# Side-chain replacements in an antibody against a RelE/ParE toxin

The target is a bacterial RelE/ParE family toxin from a type II toxin-antitoxin system.

Target sequence: MPLLPIEFLPDAIAEAREAHQWYAQRSESAAERFMDELDVAIEAIQRSPERMAAYLHGTQRYLLKRFPYVIVFRVTGELIQVIAVAHGRQRPGYWQRRAK

Starting antibody Fv, with each chain numbered sequentially: VH: QVQLVQSGAEVKKPGSSVKVSCKASGGTLKHSVVGWVRQAPGQGLEWVGSVAIRSGTTNYARKFQGRVTITADKSSNIAYMELTSLRFEDTAVYYCARGHGYGILQELSGVEPALDVWGQGTTVTVSS VL: QSALTQPPSASGSPGQSVTISCTGTYNDVGDLDYVSWYQQHAGKVPKLMIFEVSKRPSGVPDRFSGSKSGNTASLTVSGLQAEDEADYYCSSSIISVKERVFGGGTKLTVL

The predicted pose of the binder on its target:
Amino acid sequence: MPLLPIEFLPDAIAEAREAHQWYAQRSESAAERFMDELDVAIEAIQRSPERMAAYLHGTQRYLLKRFPYVIVFRVTGELIQVIAVAHGRQRPGYWQRRAK
Amino acid sequence: QVQLVQSGAEVKKPGSSVKVSCKASGGTLKHSVVGWVRQAPGQGLEWVGSVAIRSGTTNYARKFQGRVTITADKSSNIAYMELTSLRFEDTAVYYCARGHGYGILQELSGVEPALDVWGQGTTVTVSS
Amino acid sequence: QSALTQPPSASGSPGQSVTISCTGTYNDVGDLDYVSWYQQHAGKVPKLMIFEVSKRPSGVPDRFSGSKSGNTASLTVSGLQAEDEADYYCSSSIISVKERVFGGGTKLTVL
């Protein structure tokens, strides 16, 4: 089956980059595992976006397994749009304005 | 940590081709870009191109388009740069360098990452 | 000519500060958010000193700092030491064409 295209908002890319840089400063292996989980997450979201858990403000979410991050996304037409890569410390829904 | 080891020096005739290898040890290139940068004698650094190891996606400087092919074998942590139709002006030290480490994010953003680990360089001399 | 312009040389005495500029010469170099700086001693491989404008890799002394304003990025070397004598290159990603470009380099001399 063809997969829906996925894009990240610039703020979501920045959040994921900052997370990766944080782990890379402490452990190259942790940074590698973070990127492995991000790959797995993107593949899972593309494969079955409709089956991912509902979240705030009409979005859906995917929780990373070994890292305290949630991928927040929505499907708009035939496109998956990642709104945020949010750390568990962040205020829930702080990204709401991006979803408009 | 990660070290990049390049293949040895090459002496080539005009019109021929050269293929330089770049192997990582002490870590993986899986989520990295390998960039290729050359430096002619007495000159500055010149970007040739790159390959994202994750996908095999390549970007080439316009100057080299049509003459350069950059490839990767992600299972063995090796990248290659092949330059064809060699000219005297291609005489340079060719470096590989790692752009760590955004994996798919780098590909989605289109940003060529900074080059944080450099190989020792491979001298390519084009001489008749 | 490079899309990034650097002065060909700079100099300072030990203990002084020196700033090396890197100016974009084309509109599509953008806002220089991804500028990096490389140090190269004679006969040696380049070493990353600054990335993403102002971030230092582990092991780079804090007397090396980076900044930008408009289409100009700057590398400042404070507390100049003899071992800082080297060539310095700025570099940037050009997102619109998915390329990387280097400036022409600046030879820093410590007097």
């Amino acid at each position: 089956m063809p997969l829906l295209p996925i894009e990240f908002l610039p703020d979501a890319i920045a959040e994921a980059r900052e997370a990766h840089q944080w782990y890379a400063q402490r452990s190259e292996s942790a940074a590698e595992r973070f990127m492995d989980e991000l790959d797995v997450a993107i593949e899972a979201i593309q494969r079955s976006p409709e089956r991912m858990a509902a979240y705030l403000h009409g979005t859906q979410r995917y929780l990373l397994k070994r890292f305290p991050y949630v991928i927040v996304f929505r499907v708009t037409g035939e496109l998956i749009q990642v709104i945020a890569v949010a750390h568990g410390r962040q205020r829930p829904g702080y990204w709401q304005r991006r979803a408009k | 940590q990660v070290q990049l080891v390049q293949s040895g020096a090459e002496v080539k005739k005009p019109g021929s081709s050269v293929k330089v290898s770049c192997k990582a040890s002490g870590g993986t290139l899986k989520h990295s870009v390998v960039g290729w940068v050359r430096q002619a004698p007495g000159q500055g650094l010149e970007w040739v191109g790159s390959v994202a190891i994750r996908s095999g996606t390549t970007n080439y400087a316009r100057k080299f388009q049509g003459r350069v092919t950059i490839t990767a074998d992600k299972s063995s942590n090796i990248a290659y740069m092949e330059l064809t139709s060699l000219r005297f002006e291609d005489t340079a030290v060719y470096y590989c360098a790692r752009g760590h480490g955004y994996g798919i994010l780098q590909e989605l953003s289109g940003v060529e990452p900074a080059l944080d680990v450099w190989g020792q360089g491979t001298t390519v001399t084009v001489s008749s | 000519q490079s899309a990034l312009t650097q002065p060909p040389s700079a100099s300072g005495s030990p203990g002084q500060s020196v700033t090396i500029s890197c100016t974009g010469t084309y509109n599509d170099v953008g806002d220089l958010d991804y500028v990096s700086w490389y140090q190269q001693h004679a006969g040696k491989v380049p070493k990353l000193m600054i990335f993403e404008v102002s971030k230092r890799p582990s092991g780079v002394p804090d007397r090396f700092s980076g900044s930008k304003s408009g289409n100009t990025a700057s590398l400042t070397v404070s507390g100049l030491q003899a071992e800082d004598e080297a060539d310095y290159y700025c570099s940037s990603s050009i997102i619109s064409v998915k390329e990387r470009v280097f400036g022409g380099g600046t030879k820093l001399t410590v007097l």

All structures and binding changes here are computed predictions, not experimental observations.

## VH Tyr102His and VL Phe51Val

Q: What happens when both aromatic residues become smaller?

A: Predicted binding is weaker, so the starting design remains the current lead. VH Tyr102 lies against target Arg17 and hydrogen-bonds to Gln21, which VL Phe51 grazes. The variant cannot be placed reliably, leaving its contacts unknown.

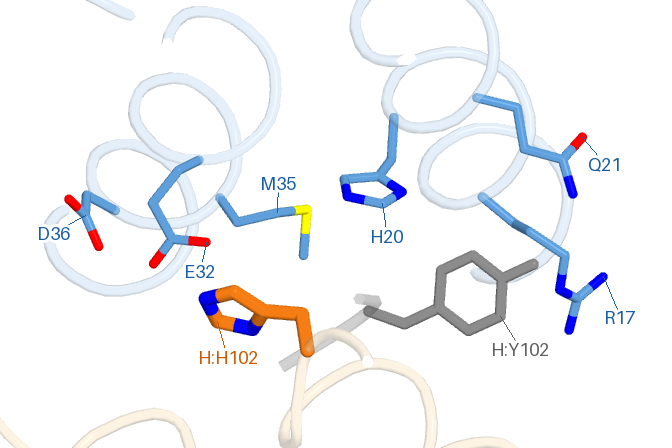
VH Tyr102His near target Arg17, His20 and Gln21, with the old side chain gray, the new one orange and target residues blue. In every panel, a dashed line is a polar contact in that particular model; the text counts only contacts that most of the models share.

## VH Arg54Asn and Gly101Ala

Q: How does this pair of heavy-chain replacements fare?

A: The variant has weaker predicted binding and is dropped. Neutral VH Asn54 only brushes target Asp39, where arginine forms a salt bridge. VH Ala101 lacks glycine's backbone hydrogen bond to target His20. Either loss could matter.

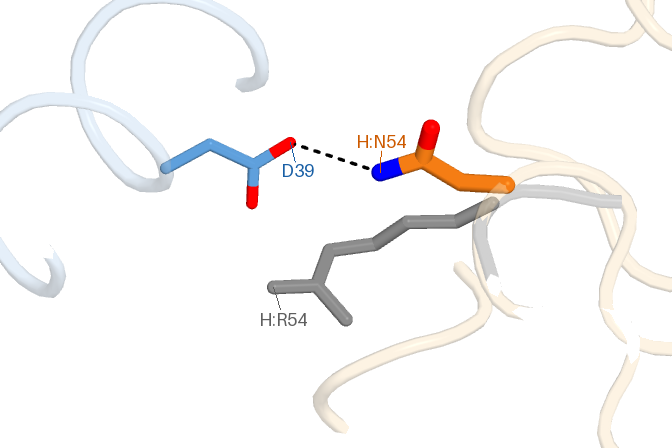
VH Arg54Asn beside target Asp39.

## VH Arg98Lys and Leu108Ile

Q: What do two conservative replacements do?

A: They weaken predicted binding and are set aside. Lysine keeps the charge of VH Arg98 but loses its salt bridge to target Glu28, perhaps through shorter reach. VH Ile108 retains leucine's contact with target Phe8 and adds Ile13.

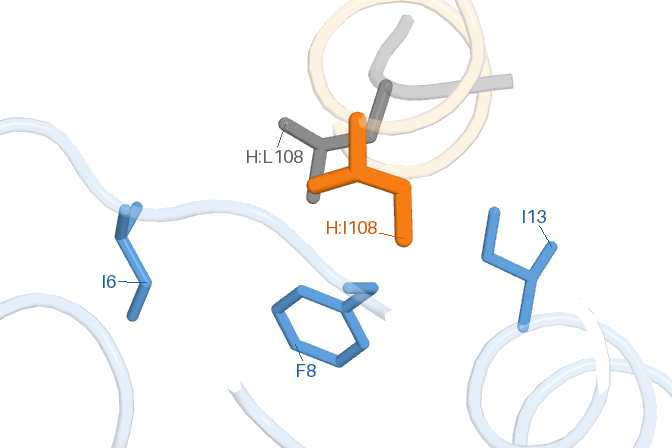
VH Leu108Ile with target Ile6, Phe8 and Ile13.

## VH Gly103Gln and Leu108Ile

Q: What if VH Leu108Ile accompanies a glutamine in CDR-H3?

A: Predicted binding is again weaker than the current lead's. VH Gly103 grazes target Met35, whereas glutamine finds no lasting partner. VH Ile108 again meets target Phe8 and Ile13, but VH Ser109 loses Ile13. Neither replacement is tested alone, so the cause stays open.

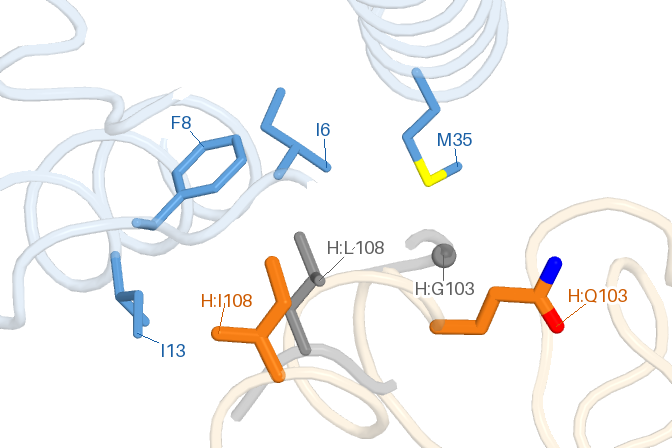
VH Leu108Ile and Gly103Gln with target Phe8, Ile13 and Met35.

## VH His100Phe, VH Glu112Gln and VL Glu52Asp

Q: What follows from changing a ring and two acids?

A: Predicted binding is stronger, and this variant becomes the current lead. VH His100 rests on target His20, while phenylalanine also covers Gln21 and Ala24, plausibly suiting this helix face better. VL Asp52 preserves the salt bridge to target Arg17 and hydrogen bond to Gln21. VH 112 has no stable contact either way. Meanwhile, VH Tyr102 shifts from target Arg17 toward Met35 and Leu38. The three replacements share the credit.

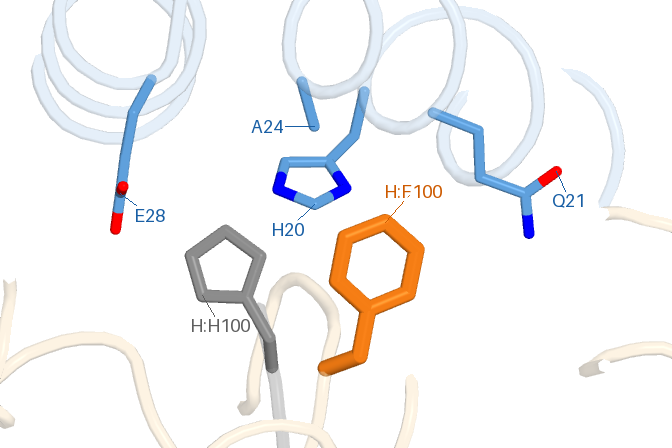
VH His100Phe with target His20, Gln21, Ala24 and Glu28.

## VH Arg54Tyr, VH Tyr102Arg and VL Phe51Ser

Q: What if arginine and tyrosine trade places while a framework ring becomes serine?

A: Predicted binding is far weaker, and the current lead stays. In that lead, VH Tyr102 nestles against target Met35 and Leu38 and hydrogen-bonds to Asp39, which VH Arg54 only grazes. VL Phe51 rests on target Gln21. Losing these rings may be costly, but the variant has no dependable pose to inspect.

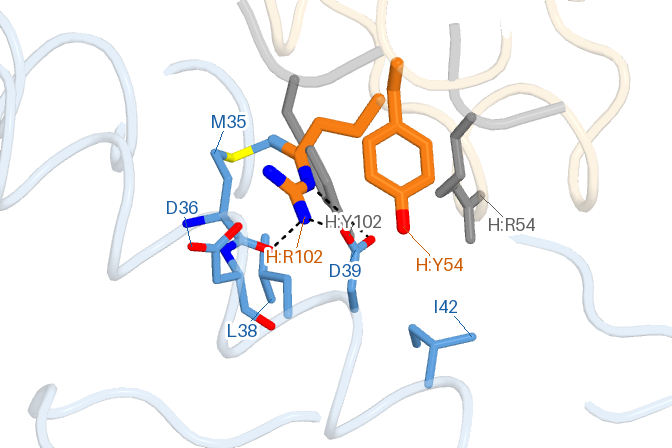
VH Tyr102Arg and Arg54Tyr near target Met35, Leu38 and Asp39.

## VH Arg98Met

Q: How does a long, uncharged side chain perform here?

A: It makes predicted binding much weaker and is discarded. The salt bridge to target Glu28 disappears, and methionine makes no lasting contact. Since lysine also loses the bridge, arginine's reach and guanidinium group probably matter alongside its charge.

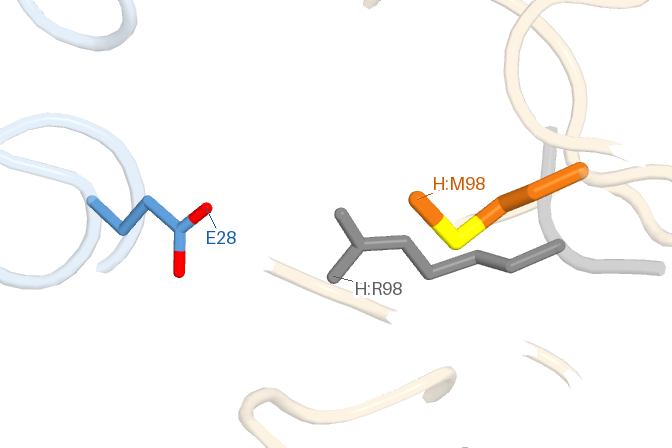
VH Arg98Met beside target Glu28.

## VH Arg98Lys and Tyr102Phe

Q: What happens when lysine is paired with removal of tyrosine's hydroxyl?

A: Weaker binding is predicted, so neither is kept. VH Lys98 again misses target Glu28. VH Phe102 keeps target Met35 and Leu38 and adds His20 and Phe34, but gives up the hydrogen bonds to Asp39. The hydroxyl's own contribution is not isolated.

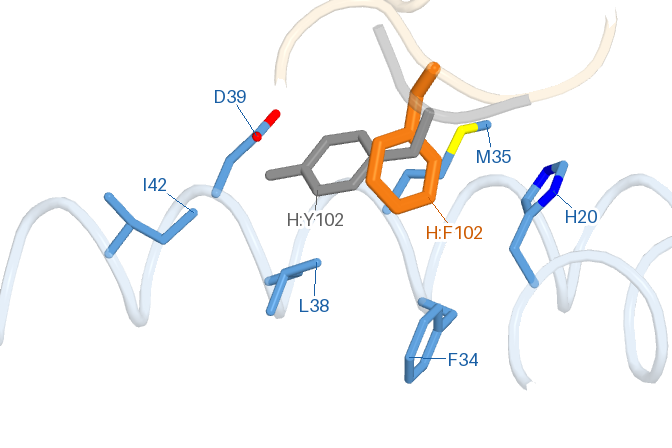
VH Tyr102Phe with target His20, Phe34, Met35, Leu38 and Asp39.

## VH His31Phe

Q: What does phenylalanine do in place of the CDR-H1 histidine?

A: Predicted binding becomes far weaker, and histidine stays. VH His31 leans on target Met35 and hydrogen-bonds to Asp36 and Asp39. Phenylalanine cannot form those bonds, a likely explanation, although the variant's placement is too uncertain to confirm it.

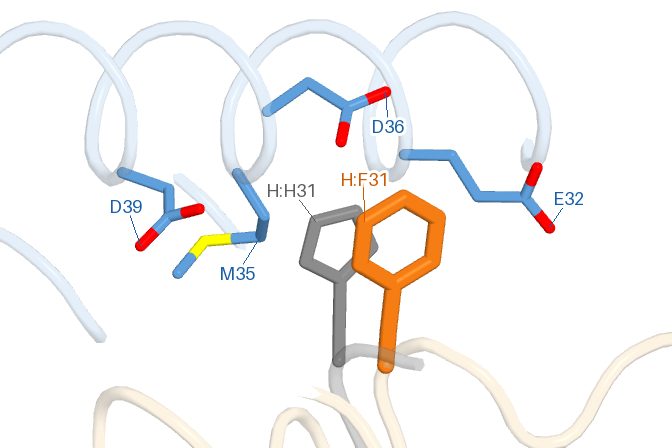
VH His31Phe near target Glu32, Met35, Asp36 and Asp39.

## VH Gln106Asp

Q: What is the effect of an acid at this CDR-H3 position?

A: Stronger predicted binding makes this variant the current lead. Glutamine has no steady partner, whereas aspartate forms a salt bridge with target Arg17, the likeliest source of the gain. VL Arg56 also acquires a backbone hydrogen bond to target Gln25.

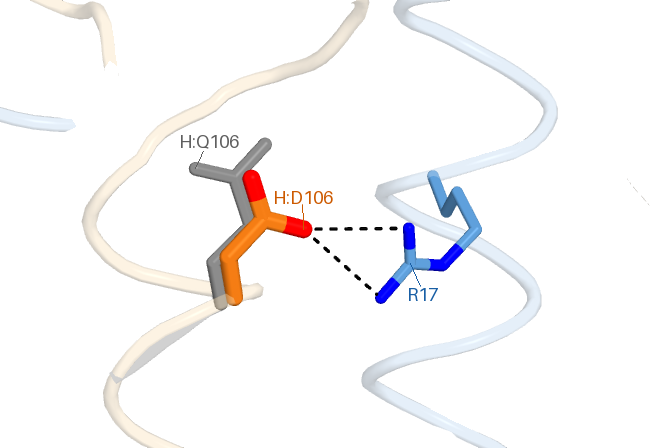
VH Gln106Asp beside target Arg17.

## VH Leu108Phe and VL Phe51Tyr

Q: What comes of enlarging both side chains?

A: The pair weakens predicted binding and is left behind. VH Phe108 loses leucine's contact with target Phe8. VL Phe51 lies against target Gln21 and Gln25, but tyrosine merely skims Gln21. The bridge from VH Arg98 to target Glu28 also goes, suggesting that the added bulk shifts the antibody.

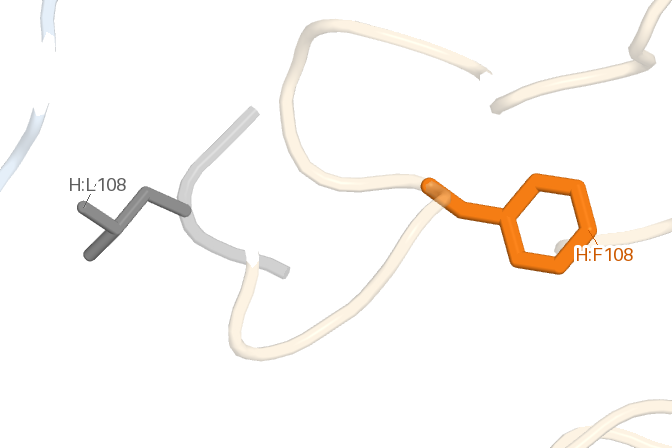
VH Leu108Phe, with the old binder overlaid on the new pose and no target residue close enough to draw.

## VH Thr28Val, Leu105Asn and Asp106Gly

Q: How do these replacements in CDR-H1 and CDR-H3 play out?

A: Predicted binding is much weaker, so the current lead stands. VH Val28 touches target Glu32 as threonine does. However, polar VH Asn105 loses leucine's packing against target Phe8, Ala16 and Arg17, and VH Gly106 removes the Arg17 salt bridge. These CDR-H3 losses probably dominate.

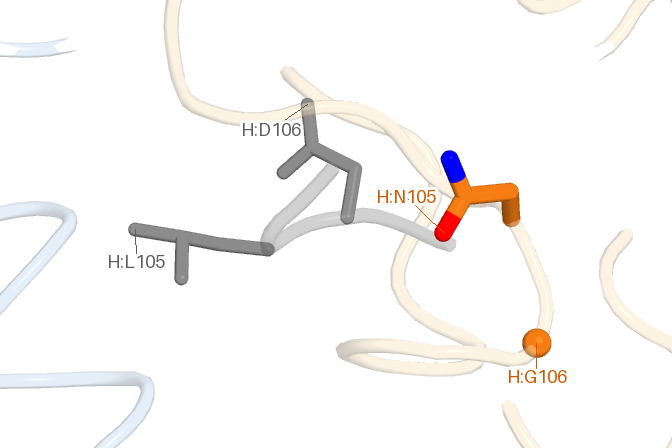
VH Leu105Asn and Asp106Gly, with the old binder overlaid on the new pose and no target residue near enough to draw.

## VL Pro57Ile

Q: What happens when the CDR-L2 proline becomes isoleucine?

A: Predicted binding strengthens, and the variant takes over as the current lead. Both side chains only graze target Gln25, so direct contact explains little. VH Phe100 and VL Ser58 now press against that glutamine, hinting at a subtle repositioning, while VH Leu105 loses target Phe8.

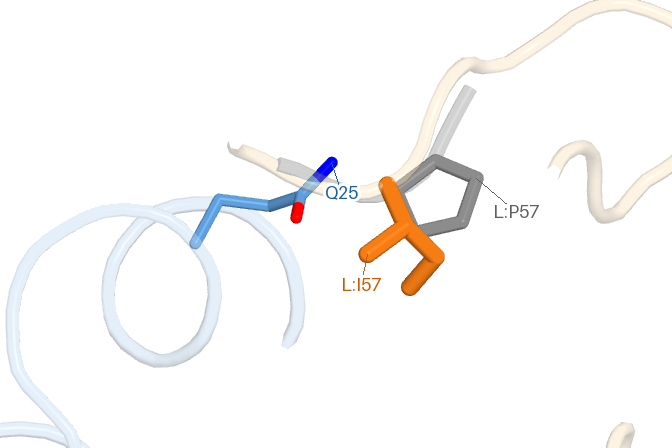
VL Pro57Ile beside target Gln25.

## VL Ile57Glu

Q: How does glutamate compare at the same position?

A: It gives far weaker predicted binding, so isoleucine remains. The light touch on target Gln25 vanishes. Elsewhere, VH His31 loses its hydrogen bond to target Asp39, and VH Phe100 leaves Gln21. Added negative charge may unsettle the fit, though local contacts do not explain so large an effect.

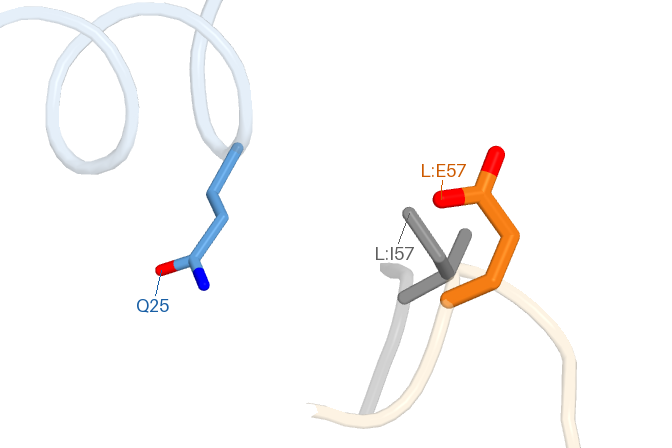
VL Ile57Glu near target Gln25.

## VH Gly103Asp and VL Asp52Glu

Q: What results from adding an acid in CDR-H3 and restoring glutamate in CDR-L2?

A: Binding is predicted to be stronger, and both replacements join the current lead. VH 103 has no lasting contact before or after. VL Glu52 keeps the hydrogen bond to target Gln21, but loses the Arg17 salt bridge and approaches like-charged Glu18. These contacts do not explain the gain. New ones, VH His31 with target Glu32 and VH Ile104 with target Ile42, may contribute.

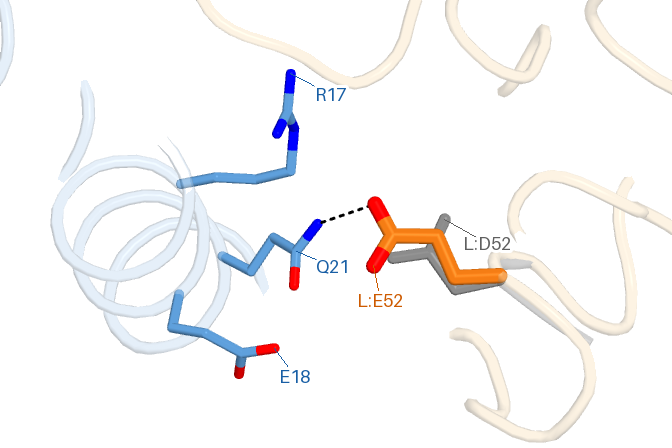
VL Asp52Glu with target Arg17, Glu18 and Gln21.

## The resulting design

This last variant is the best overall, with a confidently modelled interface and far stronger predicted binding than the start. It carries VH His100Phe, Gly103Asp, Gln106Asp and Glu112Gln, plus VL Pro57Ile.

Final sequence: VH: QVQLVQSGAEVKKPGSSVKVSCKASGGTLKHSVVGWVRQAPGQGLEWVGSVAIRSGTTNYARKFQGRVTITADKSSNIAYMELTSLRFEDTAVYYCARGFGYDILDELSGVQPALDVWGQGTTVTVSS VL: QSALTQPPSASGSPGQSVTISCTGTYNDVGDLDYVSWYQQHAGKVPKLMIFEVSKRISGVPDRFSGSKSGNTASLTVSGLQAEDEADYYCSSSIISVKERVFGGGTKLTVL

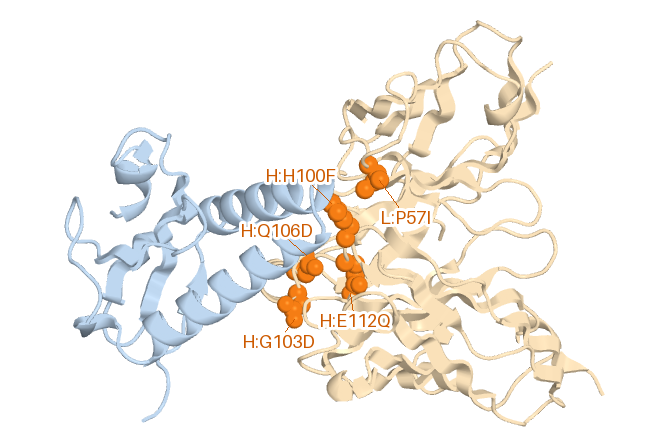
The whole final complex, with the target pale blue, the binder pale orange and side chains that differ from the start as orange spheres.

## What this target wants

The predictions favor complementary partners for the target's charged helical residues. Single replacements support arginine at VH 98 for target Glu28, hydrogen-bonding histidine at VH 31 for target Asp36 and Asp39, and aspartate at VH 106 for target Arg17. VH Lys30 and Arg54 add salt bridges to target Asp36 and Asp39. At VL 57, isoleucine is preferred, probably for indirect reasons.

Less directly, the predictions favor rings at VH Phe100 and VL Phe51 around target Gln21, and VH Tyr102 across target Met35, Leu38 and Asp39. Aliphatic VH Ile104, Leu105 and Leu108 suit target Ile42, Ala16 and Phe8, respectively.

The clearest replacements to avoid are methionine at VH 98, phenylalanine at VH 31 and glutamate at VL 57. Lysine at VH 98, a polar residue at VH 105 and changes to VH Tyr102, VH Leu108 or VL Phe51 also look unfavorable, though these appear only in combinations.